# Mutations in a minibinder against GTP cyclohydrolase I

The target is GTP cyclohydrolase I from Lactobacillales.

Target sequence: MNMFDAQHSRFATFGVISKIPGELIDRVWFIIDNDLRGLVPLDNLLKFKLINNGGSVSIHFSQQGLDTAMAFDQDIEYQDGYPDMLLAYDDGDIQTILLPEEANEH

Starting binder sequence: SADNASLEQIKNAARNGVFKFPYDGGDQLYYEIQRNVYKGIEALGKTFEEIAELTAEELLAEIRAEYSGVDQFEEADLLEVLDDFLSELRAFLQ

Folding the sequences together gives this model.
Amino acid sequence: MNMFDAQHSRFATFGVISKIPGELIDRVWFIIDNDLRGLVPLDNLLKFKLINNGGSVSIHFSQQGLDTAMAFDQDIEYQDGYPDMLLAYDDGDIQTILLPEEANEH
Amino acid sequence: SADNASLEQIKNAARNGVFKFPYDGGDQLYYEIQRNVYKGIEALGKTFEEIAELTAEELLAEIRAEYSGVDQFEEADLLEVLDDFLSELRAFLQ
């Protein structure tokens, strides 16, 4: 099954919006749409680590059950307040970027 | 690991348990204002229920007292973002 159809509604949580710039959120969706969908079998849950790569953000994609991890270097300054990881979840209807700790609260 | 939620917890948070806003791309200035407003809201240490009782003007006054990052933006733009936030928050809490 290949999730994350770009025509479905997309959301970001309060926690995500408060911690990272919208440009970085846009880059996560861009990576899904242009670099992942069609190349790897996407499931419901995608993981994106935000790594400080020499002062710039590198976005490291992984998915449980997929042996291939991928890194996407960005021209976006890394800031110490950025979360370590973003999750993208697609329930088959809507798609949400959220923080791991937001899930743990439930 | 201790930091990882189960898939069921993530599914529940994404659908029903995590406050969220429609995100469809758009105006980068609006998003920068939104980020700073949301940082200010977080700095208040109030529950979402307490915040939902405030008007946009009251909320802005509290934010200005706690977070100077909003001082770089025009009041009208801040109030627009706060009105949108409060509208979504009140709908979420119903």
């Amino acid at each position: 099954m290949n999730m994350f159809d770009a025509q479905h509604s997309r959301f970001a949580t309060f926690g995500v919006i408060s911690k990272i710039p919208g440009e970085l959120i846009d880059r996560v969706w861009f990576i899904i749409d242009n670099d992942l969908r069609g190349l790897v079998p996407l499931d419901n849950l995608l993981k994106f680590k935000l790594i400080n790569n020499g002062g710039s953000v590198s976005i490291h994609f992984s998915q449980q059950g997929l042996d291939t991890a991928m890194a996407f270097d960005q021209d976006i300054e890394y800031q110490d307040g950025y979360p370590d990881m973003l999750l993208a979840y697609d329930d088959g209807d809507i798609q949400t970027i959220l923080l791991p700790e937001e899930a743990n609260e439930h | 690991s201790a930091d990882n939620a189960s898939l069921e917890q993530i599914k529940n948070a994404a659908r029903n348990g995590v406050f969220k806003f429609p995100y469809d791309g758009g105006d980068q200035l609006y998003y920068e204002i939104q980020r700073n407003v949301y940082k200010g809201i977080e700095a208040l240490g109030k529950t979402f229920e307490e915040i939902a009782e405030l008007t946009a003007e009251e909320l802005l006054a509290e934010i200005r007292a706690e977070y100077s990052g909003v001082d770089q933006f025009e009041e009208a733009d801040l109030l627009e973002v706060l009105d949108d936030f409060l509208s979504e928050l009140r709908a979420f809490l119903q």

All structures and effects on binding are computed estimates, and none has been measured.

## Trial 1: I10->L

Mutant I10->L shows diminished predicted binding. In the binder's first helix, I10 rests against target L45, L87, Y89 and A103, whereas leucine reaches only L45 and A103. The two side chains are equal in size, so this hydrophobic patch probably selects for the shape of isoleucine. The starting binder remains the working design.

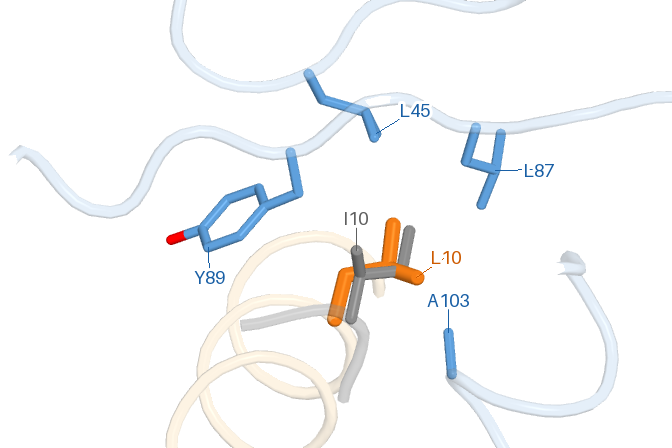
I10->L beside target L45, L87, Y89 and A103, with the old side chain gray, the new one orange and target residues blue. Here and below, any dashes link polar atoms that lie close in one sampled model; the discussion ignores those that don't recur across predictions.

## Trial 2: Y23->W

The complex bearing Y23->W is predicted to be much tighter than that of the working design. Either residue in this binder loop pairs its backbone with target R10, lies against F11, A12 and I25, and hydrogen-bonds to D26. Tryptophan trades a hydrogen bond to the G22 backbone for packing against G22 and I17, and this fuller cover of a largely nonpolar surface may explain the gain. The mutation is kept.

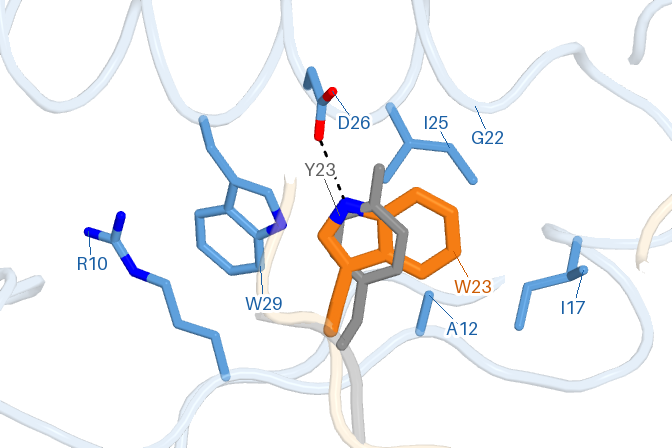
Y23->W among target R10, A12, I17, G22, I25 and D26.

## Trial 3: K11->E

The model estimates that K11->E makes little difference to binding. Lysine and glutamate both lean on target Y89 from the first helix, suggesting that this contact uses the hydrocarbon stem of the side chain more than its charge. K11 stays.

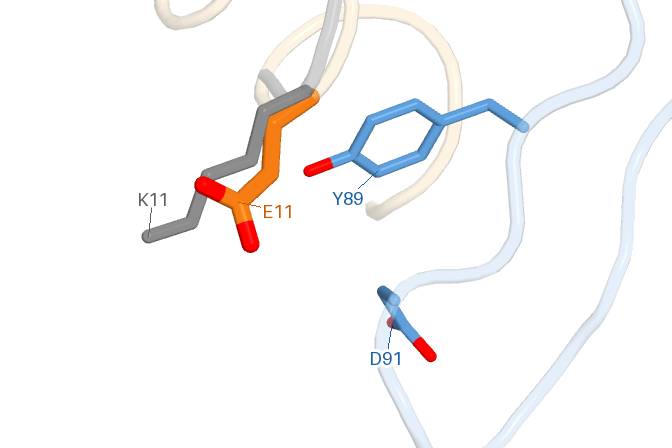
K11->E near target Y89 and D91.

## Trial 4: D3->L and F85->G

The predicted effect of D3->L with F85->G is to weaken binding greatly. Near the binder's amino terminus, D3 only grazes target P100, while leucine settles against P100 and L87. In the fifth helix, however, glycine removes the ring that meets target F14 and may destabilize the helix. That is the likelier cause, though neither mutation is tested alone. Both are discarded.

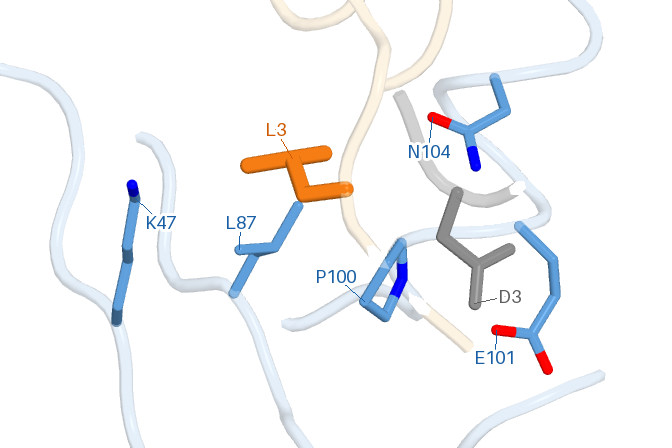
D3->L with target L87, P100 and neighboring residues.

## Trial 5: G25->Y

The binder is altered by G25->Y, and its modelled grip loosens. The loop glycine brushes target D26, but tyrosine finds no lasting partner. Binder Y31 actually gains contact with D26, so the contacts do not readily explain the decline; the loop may need glycine's flexibility. G25 is retained.

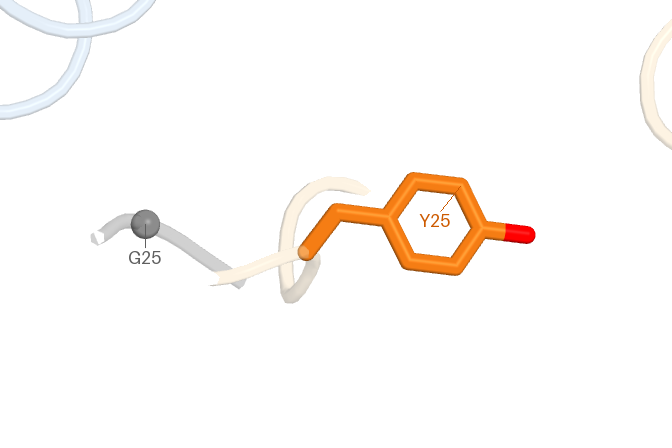
G25->Y, with the old binder laid onto the new pose and no target residue near enough to draw.

## Trial 6: K11->R

Following K11->R, computed binding is essentially unaltered. Arginine lies against target Y89 as lysine does, and binder L7 also comes to touch that ring. Together with the glutamate result, this suggests that position 11 accepts long side chains of either charge. The working design keeps lysine.

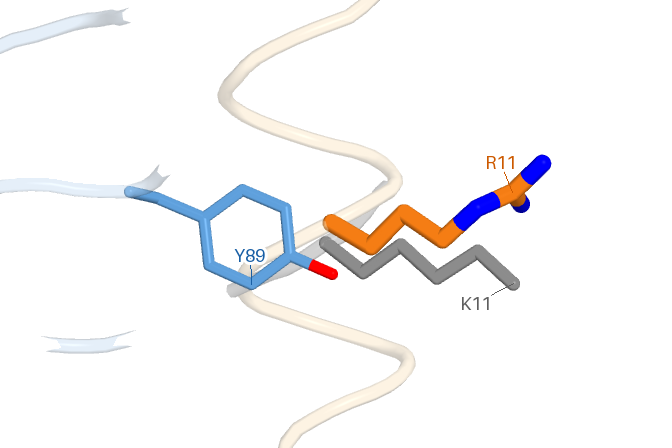
K11->R beside target Y89.

## Trial 7: Y38->F and F48->W

The double mutant Y38->F, F48->W shows enhanced predicted binding. Position 38, in the second helix, sheds its hydroxyl and still contacts target F14, I17 and S18. Position 48, in the third, presents a larger ring to target F14. The partners are unchanged, but a less polar ring at 38 may be easier to bury among them. The credit cannot be divided, and both mutations carry forward.

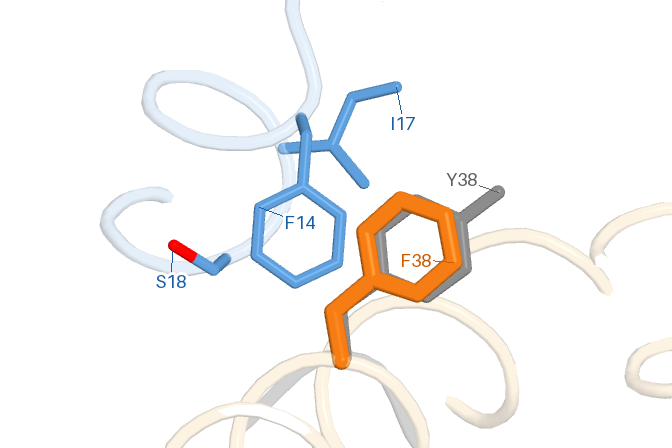
Y38->F beside target F14, I17 and S18.

## Trial 8: L7->K and P22->K

With L7->K and P22->K, the complex is expected to be about as tight as before. Binder position 7 exchanges hydrophobic contact with target L45 for a salt bridge to D43, perhaps an even trade. On the binder's strand, lysine takes over proline's contact with target F11. Neither mutation is adopted.

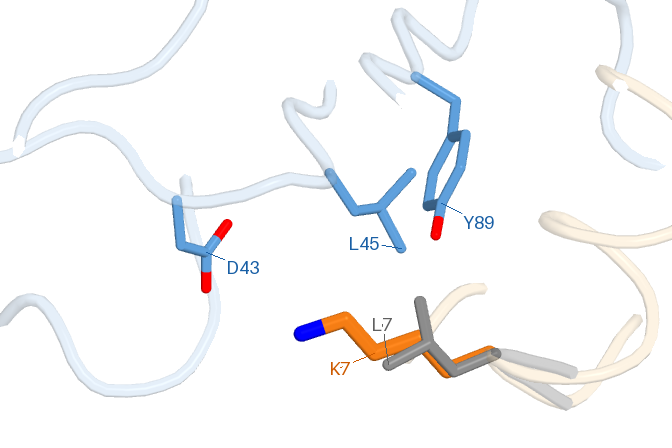
L7->K near target D43, L45 and Y89.

## Trial 9: Q9->E and F38->Y

By the model's estimate, Q9->E with F38->Y diminishes binding. In the first helix, Q9 hydrogen-bonds to the backbone of target N104 and touches H106; glutamate, lacking the amide donor, merely skims A103. Binder G17 also loses its bond to target H106. Tyrosine at 38 keeps the same partners but returns a hydroxyl to a largely nonpolar site. Either mutation could be responsible, and both are dropped.

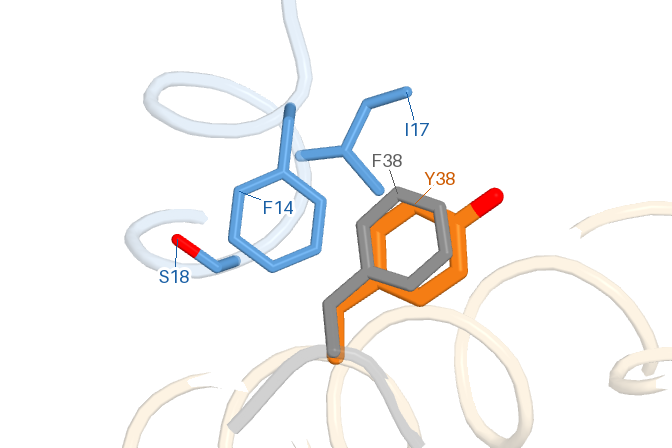
F38->Y beside target F14, I17 and S18.

## Trial 10: N4->D and F21->H

What N4->D and F21->H do to predicted binding is weaken it sharply. Loop residue N4 has only a glancing contact with target N104 to lose. On the strand, histidine preserves the backbone pairing with target A12 but gives up phenylalanine's packing against F14 and I17. The binder's hold on target H106 also erodes. A smaller, more polar ring at a hydrophobic site is the probable main cost, though it is not isolated. Neither mutation is kept.

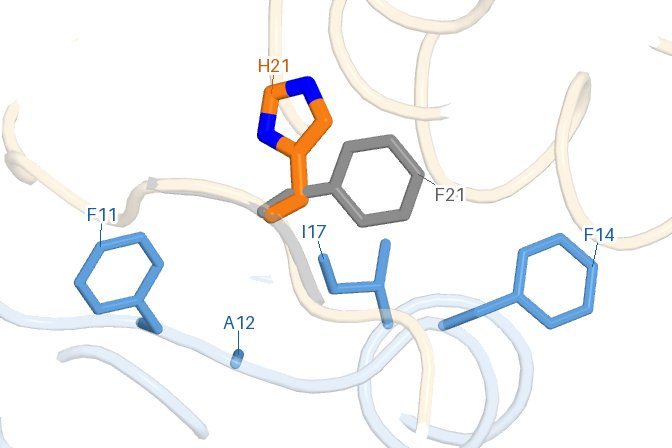
F21->H among target F11, A12, F14 and I17.

## Trial 11: F19->L and Y31->Q

The binder receives F19->L and Y31->Q, and its computed grip tightens. Leucine in the loop maintains both the backbone hydrogen bond and the packing with target F14. In the second helix, glutamine stays against target G22 and adds a hydrogen bond to D26, as binder Q28 loses its own. Binder A14 also gains contact with target L98. The benefit could arise at either site, and both mutations enter the working design.

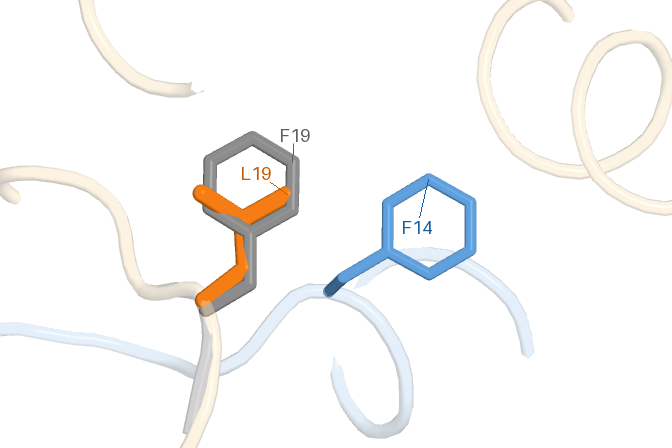
F19->L beside target F14.

## Trial 12: R15->F and F85->I

After R15->F and F85->I, predicted binding is reduced. In the first helix, R15 forms a salt bridge with target D91; phenylalanine turns instead to L45, Y89 and A103. The binder shifts, and its L7 and I10 leave target L45. Isoleucine at 85, meanwhile, makes no lasting contact with target F14. These losses plausibly outweigh the first helix's new hydrogen bonds, and the pair is set aside.

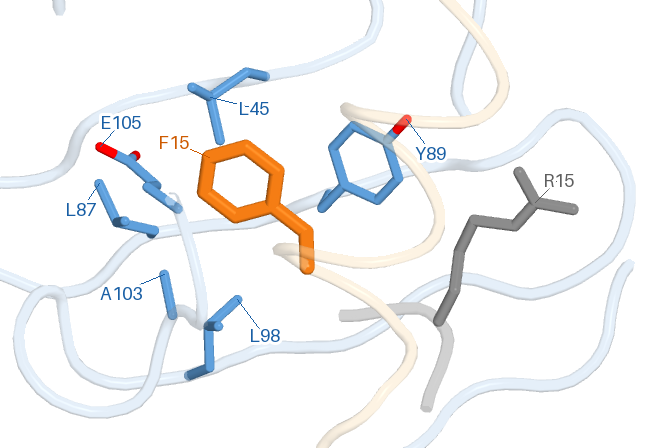
R15->F near target L45, Y89 and A103, with the old binder laid onto the new pose.

## Trial 13: Q31->D and R35->L

In mutant Q31->D, R35->L, modelled binding is roughly preserved. Aspartate replaces a hydrogen bond to target D26 with a nearby like charge. Further along the second helix, leucine keeps arginine's contact with target S18 but not with I20 or P21. Both changes look unfavorable, so the contacts leave this tolerance unexplained. Q31 and R35 stay.

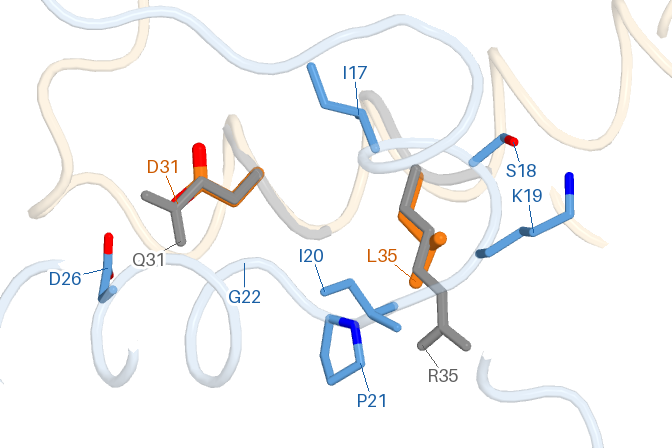
R35->L and Q31->D near target S18, I20, P21, G22 and D26.

## Trial 14: I10->V and L19->W

The complex carrying I10->V and L19->W is predicted to be far looser. The shorter valine no longer reaches target L87. Tryptophan still touches target F14 but loses the backbone hydrogen bond, perhaps because its bulk displaces the loop, and binder A14 parts from target T96 and L98. Both sites may contribute, and the working design is unchanged.

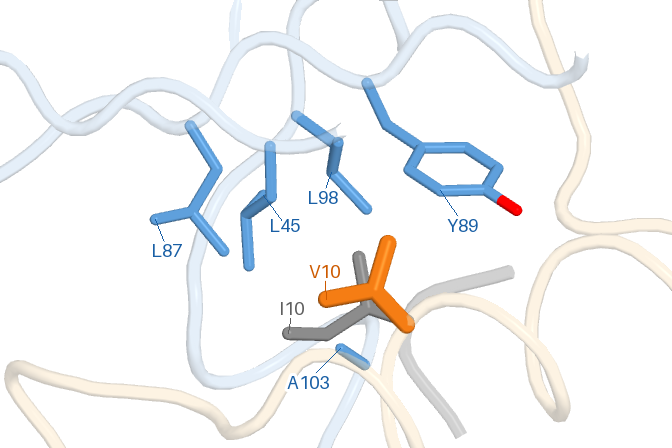
I10->V among target L45, L87, Y89, L98 and A103.

## Trial 15: E42->N and W48->N

The model finds little change in binding with E42->N and W48->N. Asparagine at 42, in the second helix, touches target F14 as glutamate does, while asparagine at 48 loses tryptophan's contact with that ring. A large aromatic at 48 thus seems dispensable, at least in this pairing. Neither mutation is taken up.

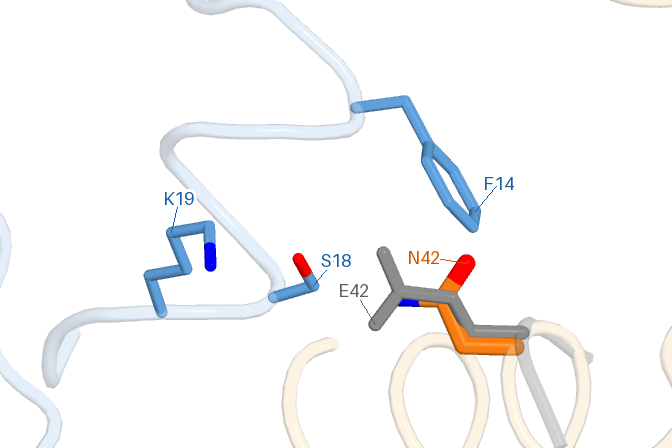
E42->N near target F14, S18 and K19.

## Trial 16: A2->I

The expected effect of A2->I is to leave binding much as it is. Alanine touches target P100, whereas isoleucine has no persistent partner, suggesting that this end of the binder contributes little. A2 remains.

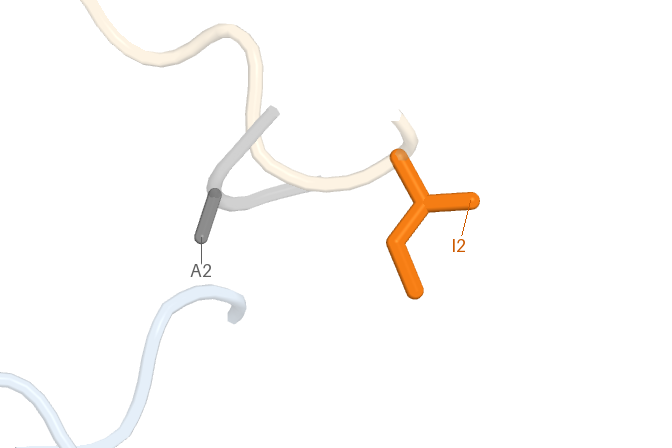
A2->I, with the old binder overlaid on the new pose and no target residue close enough to show.

## Trial 17: W23->Y and L54->M

The binder takes on W23->Y and L54->M, and its predicted grip holds about steady. Loop position 54 makes no stable target contact as either residue. Tyrosine at 23 loses the hydrogen bond to target D26 and gains a backbone bond to W29. Unlike the starting tyrosine, it also packs against target I17 and G22, so covering that surface may matter more than which ring does so. The working design keeps W23 and L54.

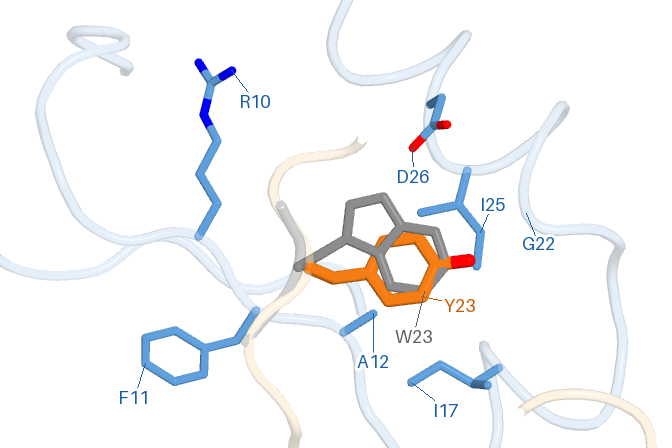
W23->Y among target F11, A12, I17, G22, I25 and D26.

## Trial 18: K20->T and W23->I

Following K20->T and W23->I, computed binding declines. Threonine on the strand retains lysine's contacts with target F11 and T13 and adds A12. Isoleucine keeps the backbone pairing with target R10 but falls short of I17, G22, I25 and D26, which fits a need for a broad ring at 23. Binder A14 also loses target Y89, T96 and L98, and a role for threonine cannot be excluded. Both mutations are rejected.

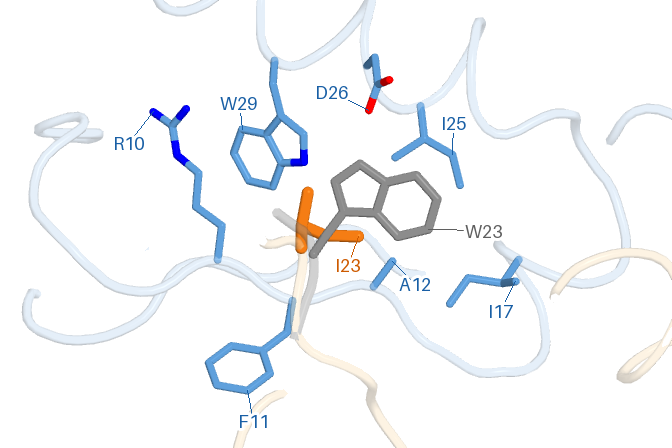
W23->I with target R10, F11, A12, I17, I25 and D26.

## The final design

The best design carries F19->L, Y23->W, Y31->Q, Y38->F and F48->W, and is predicted to bind far better than the starting binder, through a confidently modelled interface.

Final sequence: SADNASLEQIKNAARNGVLKFPWDGGDQLYQEIQRNVFKGIEALGKTWEEIAELTAEELLAEIRAEYSGVDQFEEADLLEVLDDFLSELRAFLQ

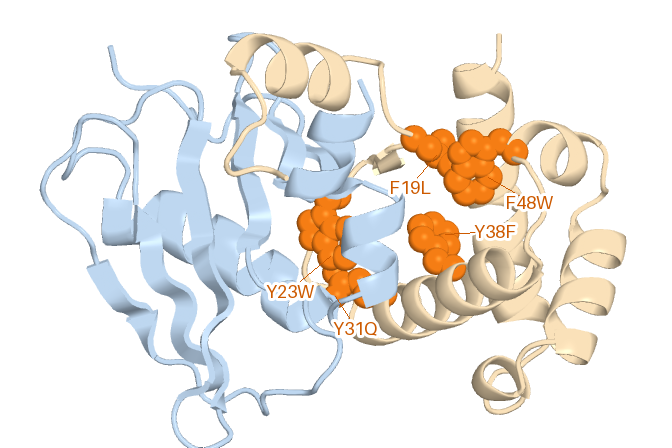
The final complex, with the target pale blue, the binder pale orange and side chains that differ from the start as orange spheres.

## What the target asks of a binder

The predictions favor a binder whose residues 19, 21 and 23 pair their backbones with target F14, A12 and R10 while their side chains cover the adjacent nonpolar surface. Leucine suits 19, phenylalanine suits 21, and 23 does best with an aromatic ring that reaches target I17, G22 and I25. Binder F38 and F85 help enclose target F14. Much of this evidence comes from paired mutations, so the individual preferences are inferred.

On the first helix, the favored residues are isoleucine at 10, fitted against target L45, L87, Y89 and A103, and, less certainly, glutamine at 9 beside target H106 and arginine at 15 opposite target D91. Binder positions 2, 7, 11, 22, 31, 35, 42, 48 and 54 appear more permissive.

The predictions argue against reshaping or shortening I10, and against replacing G25 with a bulky residue. They also disfavor variants that put tryptophan at 19 or a polar ring at 21, or that remove the aromatic ring from 23 or 85.